# An antibody against a basic patch

An arginine stood out from a helix of the target, ringed by the antibody's acidic side chains. That target was a lysidine-tRNA(Ile) synthetase C-terminal domain-containing protein from Gammaproteobacteria.

Target sequence: MWRLADGELHRAAGRVWWLSGIWLQPVDGRLQWLDPQKPLLLPGNGQVSFPGPVPTGSLHIRYRQGGEIMHLAGRGHRDLKRLLNESGLPGFVRGRLPLLYQDDRLLAVANLPALATNPRVAGHCNGCHQPAIKV

Starting antibody Fv: VH: EVQLVESGGGLVQPGGSLRLSCAASGFTFSSYDMNWVRQAPGKGLEWVSWIIRIGGLAYYADSVKGRFTISRDNAKNSLSLQMNSLRDEDTAVYYCAREDDPDDGNGLDVWGQGTTVTVSS VL: DIQMTQSPSSVSASVGDRVTITCRASQGINSNLAWYQQKPGKAPKFLIYAASTLQSGVPSRFSGSGSGTDFTLTISSLQPEDFATYYCLQWHQDPDTFGGGTKVEIK

Co-folded model of the target and the binder:
């Protein structure tokens, strides 16, 4: 990784990526999703929506802090870090992926439909993990 | 200095039990997933077990599943491997290994010196 | 489980030779592959991660390449300290699996 005056250059997935603007800002926090029928705005990270049937219970969005566990049908409980390795996503975008929780249970990773407890739970995040690519 | 030190190896009869320990220092132990890897005499490396940084989720190689239990005590910076129903093929040097970077998972970056387990009648 | 097939099992070489070691995965693993060096009586040393990225302090004569199923470790000009056994490790999917190793010996 190379840090420049107005951005950062990263080498990942056989490419060179340019990160600038809000992509240099960390995202964190826990955001309650009181009305899952409407998109939830994510400060500094676009918005998330739920195109399928809404799961019941108390829903909120978290970001990765390490040690997250997900249950996948047919695979059992899996470490999220290893599941993200399978996806091929660069490390620098993984911290910006919205994680959909019900209580303490991780239900889905936005924009990664294979990483959902059940296909109906898959979420979609507009603008949350697509950094500009230029070198 | 980041360091891992294994202990608890020795000679044991088939069917016996042994508990290995690994003392960690020089880093925030509770931030890292941990592994056991073994190497039989004259053979290659074999992954044995993994445990998530907070405890509660662990994986095992098929060859040891049901007989070995990995555990960690984050307050004492220690990793353990309880080995039951030992067999001749469990004879090996056992390494404690730290998984690289909590977020990136690039491999096993820090290894202990190993402790030798010999299962023989 | 993902099997890692490493070849050759051994190679005899002289100082200054170019040595190439291959590792083949039984299914696609993207670039989730690491290389380790082990000398007798010592723990393995982490050389390369993400198939091609050198760990800090590793000499530039070492290089890694490949993605998907076929991976290569190359030593461009073998030095006396490079005589060792080399292992690949896939880090893509549980359980982690090592290749069988390649012993690099003095010719």
């Amino acid at each position: 990784m190379w840090r420049l005056a107005d951005g950062e250059l990263h080498r990942a997935a056989g490419r060179v990526w340019w990160l600038s603007g809000i992509w240099l800002q960390p995202v964190d926090g826990r955001l309650q999703w009181l009305d899952p029928q409407k998109p939830l705005l994510l400060p500094g990270n676009g918005q998330v929506s739920f195109p399928g049937p809404v799961p019941t219970g108390s829903l909120h969005i978290r970001y990765r802090q390490g040690g997250e566990i997900m249950h996948l049908a047919g695979r059992g409980h899996r470490d999220l870090k290893r599941l993200l390795n399978e996806s091929g996503l660069p490390g620098f975008v993984r911290g910006r992926l919205p994680l959909l929780y019900q209580d303490d249970r991780l239900l889905a990773v936005a924009n990664l439909p294979a990483l959902a407890t059940n296909p109906r739970v898959a979420g979609h995040c507009n603008g949350c993990h697509q950094p500009a690519i230029k070198v | 200095e980041v360091q891992l030190v294994e202990s608890g190896g020795g000679l044991v009869q088939p069917g016996g039990s042994l508990r290995l320990s690994c003392a960690a220092s020089g880093f925030t132990f509770s931030s890292y997933d941990m592994n056991w890897v073994r190497q039989a005499p004259g053979k290659g490396l074999e992954w044995v077990s993994w445990i998530i940084r907070i405890g509660g989720l662990a994986y095992y190689a098929d060859s040891v599943k049901g007989r070995f239990t990995i555990s960690r005590d984050n307050a004492k910076n220690s990793l353990s491997l309880q080995m039951n129903s030992l067999r001749d093929e469990d004879t090996a040097v056992y390494y404690c290994a730290r998984e690289d970077d909590p977020d990136d998972g690039n491999g096993l970056d820090v290894w202990g010196q190993g402790t030798t387990v010999t299962v023989s009648s | 489980d993902i099997q890692m097939t490493q070849s050759p099992s051994s190679v005899s070489a002289s100082v200054g030779d170019r040595v190439t070691i291959t590792c083949r995965a039984s299914q696609g693993i993207n670039s989730n592959l690491a290389w380790y060096q082990q000398k007798p009586g010592k723990a393995p040393k982490f050389l390369i991660y993400a198939a091609s990225t050198l760990q800090s302090g590793v000499p530039s004569r070492f290089s890694g390449s490949g993605s998907g199923t076929d991976f290569t470790l190359t030593i461009s000009s073998l030095q006396p300290e490079d005589f060792a056994t080399y292992y690949c490790l896939q880090w893509h999917q549980d359980p982690d699996t090592f290749g069988g190793g390649t012993k690099v010996e003095i010719k």

Every binding verdict here was computed from predicted structures, and nothing was measured. H: and L: mark the antibody's heavy and light chains, each numbered sequentially, and target residues have no prefix. Each candidate was built on, and compared with, the best design so far, called the reference.

## E to W at position H:99, D to Q at position H:101

In CDR-H3, H:E99 formed salt bridges with K81 and R82, while H:D101 only grazed K81. This candidate looked like a worse predicted binder than the reference. It could not be placed reliably. Losing acids beside a basic helix probably hurt, though neither swap was tested alone.

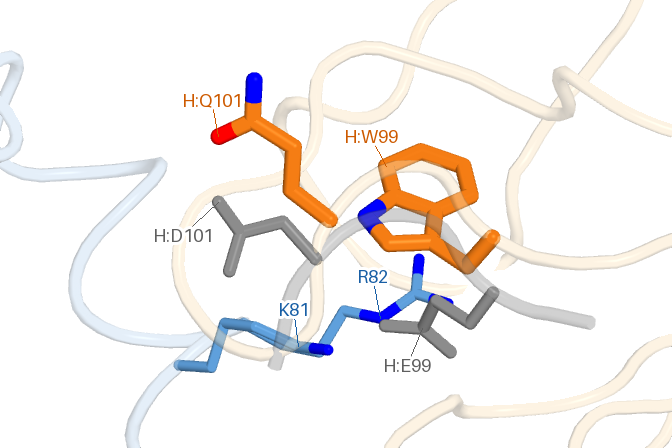
E to W at position H:99 and D to Q at position H:101, with old side chains gray, new ones orange, and target K81 and R82 blue. These views use one predicted model apiece and draw its polar contacts as dashes; a bond that most other predictions lack is treated as absent in the text.

## L to V at position H:57

H:L57, in CDR-H2, rested against I69 and R78. After the swap, the antibody was predicted to hold on more loosely. Its position was uncertain, but valine may have been too short to reach those side chains.

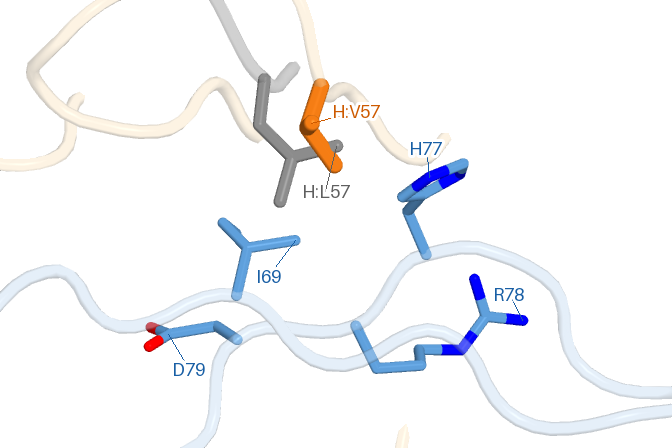
L to V at position H:57, with I69 and R78.

## I to S at position H:54

In the same loop, H:I54 only brushed G67. With serine, the modelled hold tightened, and this candidate became the reference. Serine made no lasting contact, L:N30 lost its hydrogen bond to E86, and L:D94 lost its salt bridge to R82. The contacts did not explain the gain.

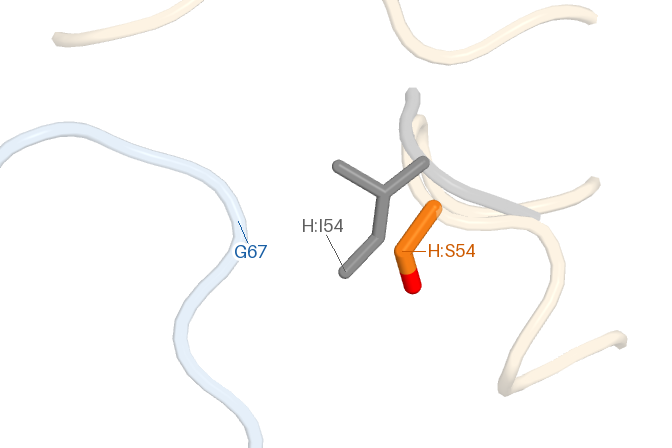
I to S at position H:54, with G67.

## D to S at position H:33, I to E at position H:52

H:D33, in CDR-H1, paired with K81 near the like-charged D79, and H:I52 lay against G67 and I69. Predicted affinity fell sharply. No dependable structure emerged. A lost salt bridge, a charge forced against nonpolar I69, or both could have been responsible.

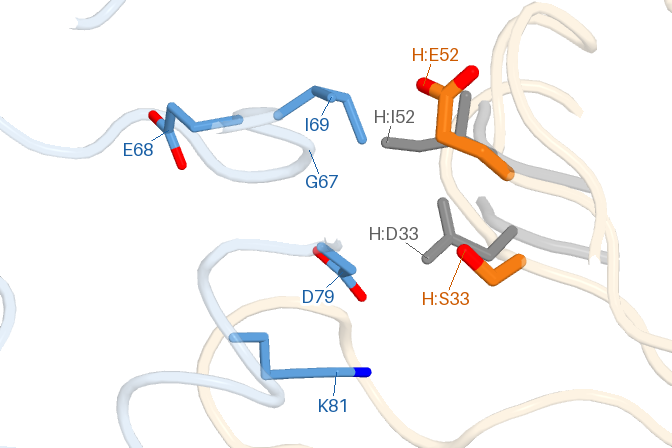
D to S at position H:33 and I to E at position H:52, with I69, D79 and K81.

## G to F at position H:56, E to Y at position H:99

H:G56 skimmed I69, while H:E99 bridged K81 and R82, close to D79. With these swaps, the complex was expected to be far less stable. Its geometry was unresolved, but the rings may have crowded the site while a useful charge disappeared.

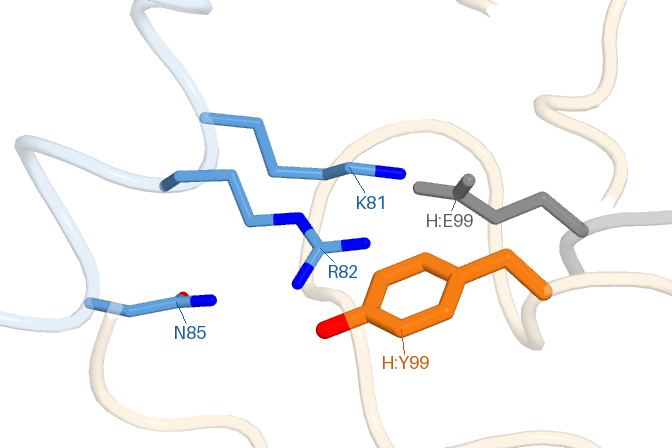
E to Y at position H:99, with K81, R82 and N85.

## Y to Q at position H:59

H:Y59, in CDR-H2, leaned on R78. The candidate looked like neither a better nor a worse predicted binder, so tyrosine stayed. Glutamine scarcely reached H77 and R78, but a new salt bridge from H:D104 to R94 perhaps compensated.

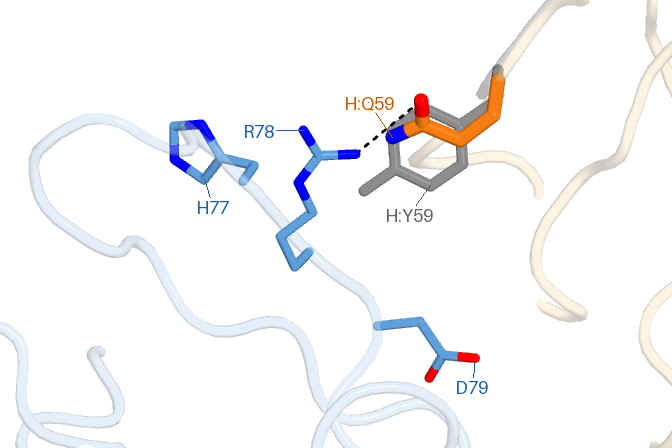
Y to Q at position H:59, with H77, R78 and D79.

## W to Q at position H:50, N to S at position L:32

H:W50, in CDR-H2, covered D79. L:N32, in CDR-L1, sat against N85 and hydrogen-bonded to its backbone. After these swaps, the antibody was predicted to hold on far more loosely. Glutamine only grazed R82, as serine did N85. Although H:Y59 gained contact with D79, the smaller side chains probably left gaps.

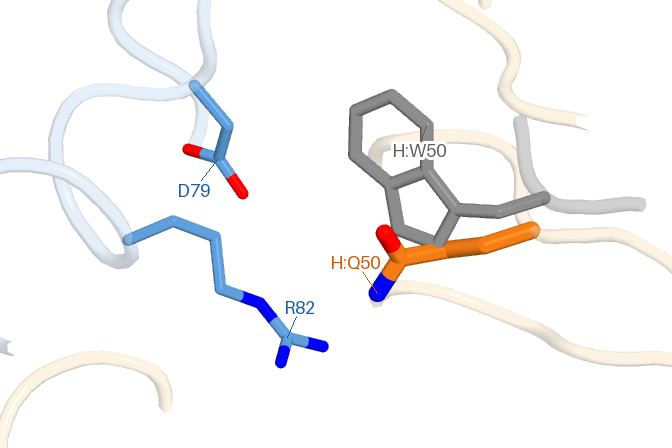
W to Q at position H:50, with D79 and R82.

## E to D at position H:99, N to Y at position L:30

H:E99 still bridged K81 and R82 near D79, and L:N30, in CDR-L1, now hydrogen-bonded to the N85 backbone. With both swaps, the computed hold tightened, giving a new reference.

Aspartate kept only the K81 bridge, and tyrosine lay across S87 and G88. H:W50 gained packing against R82, and H:D104 against G91 and R94, while L:N32 lost its packing with N85, and L:W91 with R82. Less repulsion from D79 or the added ring surface may have helped.

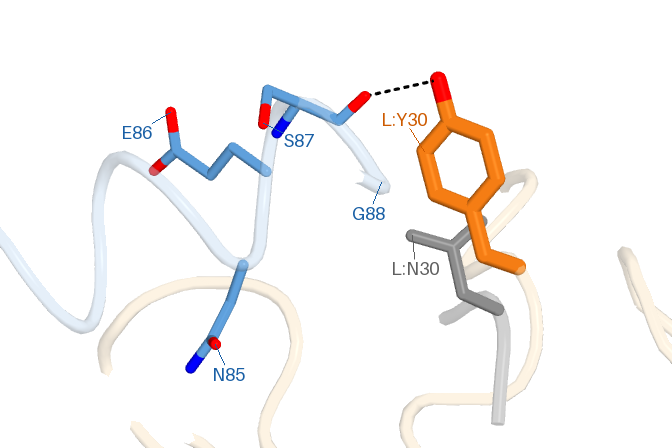
N to Y at position L:30, with N85, S87 and G88.

## R to I at position H:53

H:R53, in CDR-H2, stretched along G66 and G67, near the like-charged K81. Predicted affinity dropped steeply. The new contacts could not be trusted, but a long, flexible arginine plausibly fitted this glycine loop's exposed backbone better than a branched hydrocarbon.

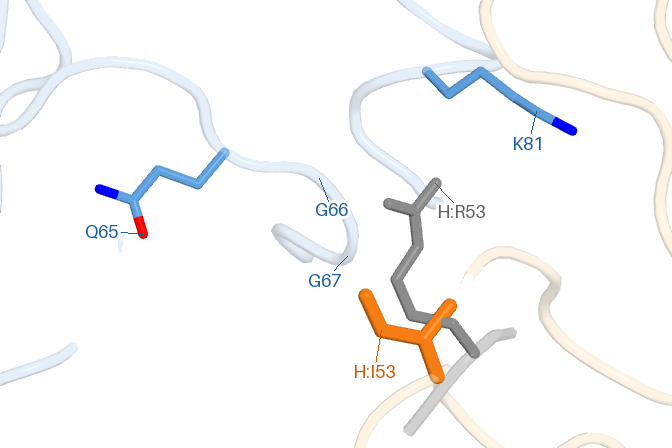
R to I at position H:53, with G66, G67 and K81.

## W to Y at position H:50, R to H at position H:53

H:W50 now covered D79 and R82, and H:R53 lined the glycine loop. With these swaps, the complex was expected to be much less stable. No clear binding mode appeared. Either replacement may have been too small to cover the same surface.

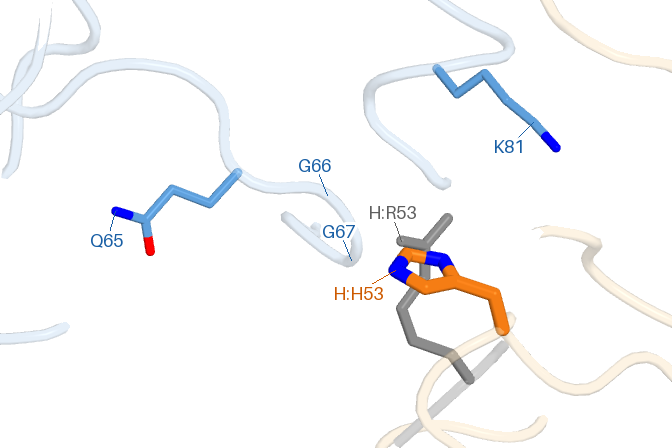
R to H at position H:53, with G66, G67 and K81.

## I to M at position H:52, L to S at position H:57

H:I52 touched G67, I69 and D79, while H:L57 touched I69 and H77 through D79. This candidate looked like a far worse predicted binder. Its placement was doubtful, but a flexible methionine and a small, polar serine probably made a poorer nonpolar patch.

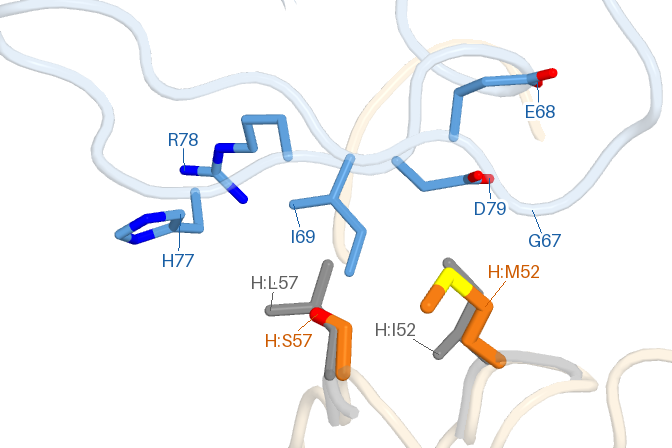
I to M at position H:52 and L to S at position H:57, laid onto the earlier design's pose, with I69, R78 and D79.

## P to S at position H:102, P to T at position L:95

H:P102, in CDR-H3, brushed G66 and K81, and L:P95, in CDR-L3, had no consistent contact. After the swaps, the antibody was predicted to hold on more tightly, and both were carried forward.

Serine made a backbone hydrogen bond with K81, while threonine found no partner. H:D103 gained a salt bridge to R64 and a backbone hydrogen bond with R94, and H:Y59 settled against D79. H:R53 no longer sat near K81, but H:D99 lost its K81 bridge and H:D104 its R94 packing. Proline restricts the backbone, so removing either may have let the loops resettle.

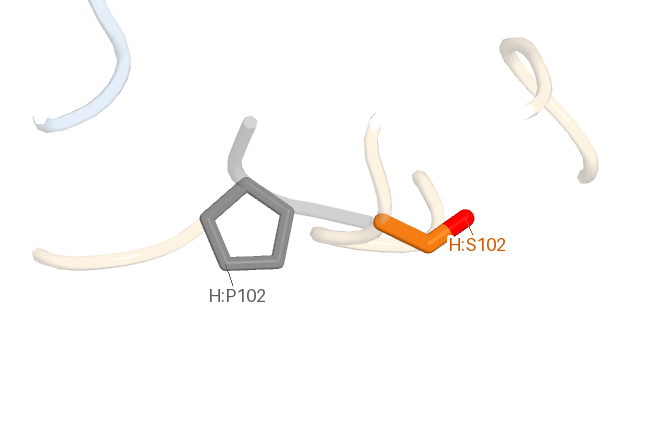
P to S at position H:102, with the old binder laid onto the new pose.

## I to Y at position H:52, D to L at position L:96

H:I52 still touched G67, I69 and D79, and L:D96, in CDR-L3, formed a salt bridge with R82. With these swaps, the modelled hold loosened greatly. Tyrosine met G67 and I69 and hydrogen-bonded to the G67 backbone, but CDR-H2 lost packing against D79 and G66. Leucine hardly reached R82. The ring's bulk, the missing charge, or both likely outweighed the new bond.

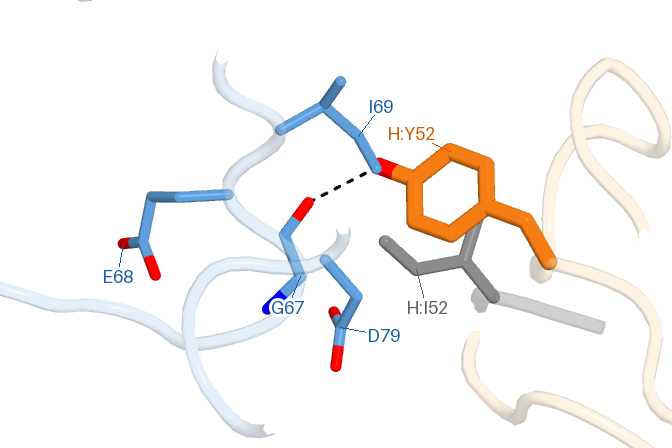
I to Y at position H:52, with G67, I69 and D79.

## I to N at position H:52, Y to R at position H:59

H:I52 had the same partners, while H:Y59 now lay against R78, D79 and R82 and hydrogen-bonded to the D79 backbone. Predicted affinity was reduced. Asparagine only skimmed I69, and arginine brought positive charge near R82, which lost its contact with H:W50. Thinner packing and repulsion were both plausible causes.

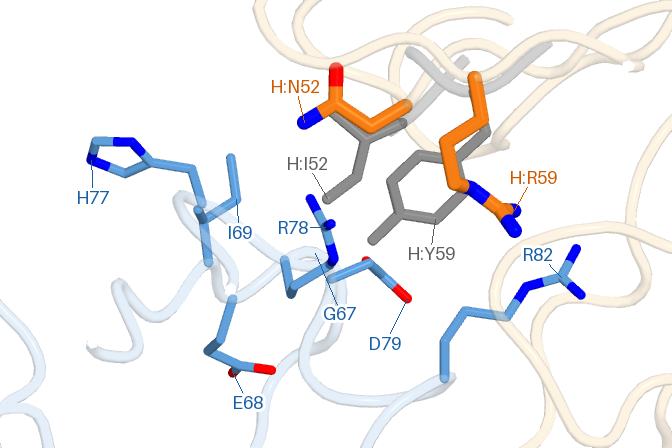
I to N at position H:52 and Y to R at position H:59, with I69, D79 and R82.

## Y to V at position H:59

Here H:Y59, spanning R78, D79 and R82, changed alone. The complex was expected to be less stable. Valine made no lasting contact, and the H:W50–R82, H:N106–K81 and L:D94–R75 contacts vanished, despite some new light-chain packing. Valine probably lacked reach. The glutamine tolerated earlier was longer, and had replaced a tyrosine that was then less engaged.

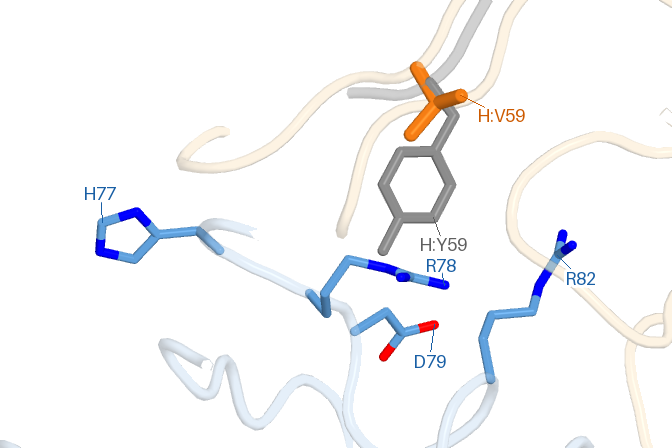
Y to V at position H:59, with R78, D79 and R82.

## What the predictions favored

The best design carried H:S54, H:D99, H:S102, L:Y30 and L:T95, and was predicted to bind far better than the start.

Its sequence: VH: EVQLVESGGGLVQPGGSLRLSCAASGFTFSSYDMNWVRQAPGKGLEWVSWIIRSGGLAYYADSVKGRFTISRDNAKNSLSLQMNSLRDEDTAVYYCARDDDSDDGNGLDVWGQGTTVTVSS VL: DIQMTQSPSSVSASVGDRVTITCRASQGIYSNLAWYQQKPGKAPKFLIYAASTLQSGVPSRFSGSGSGTDFTLTISSLQPEDFATYYCLQWHQDTDTFGGGTKVEIK

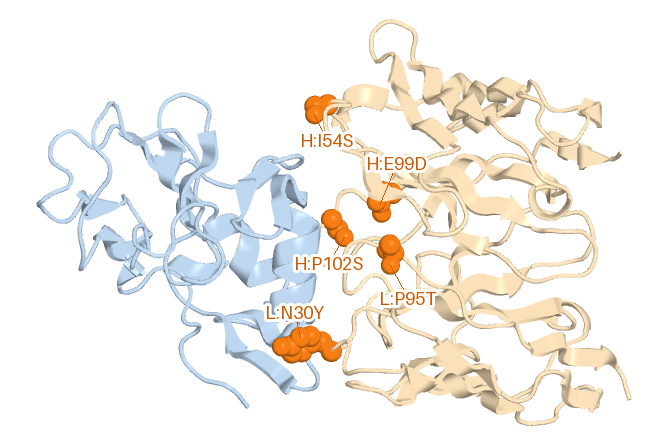
The whole final complex, with the target pale blue, the binder pale orange, and side chains that differ from the start as orange spheres.

Its confidently modelled interface relied on close packing by CDR-H2. The predictions favored large aromatics at H:50 and H:59 over D79 and R82, isoleucine at H:52 and leucine at H:57 against I69, and arginine at H:53 along the glycine loop. Single swaps supported this at H:53, H:57 and H:59, while the evidence at H:50 and H:52 came from pairs.

Around the basic residues, the favored design placed acids: L:D96 at R82, L:D94 at R75 and R78, and H:D103 at R64. It met K81 with backbone hydrogen bonds from CDR-H3, N85 with L:N32 and L:W91, and S87 and G88 with a tyrosine at L:30. The predictions went against candidates that put aromatics at H:99, removed the acid at L:96, replaced the isoleucine at H:52, or shortened the side chains at H:50, H:53 or H:57.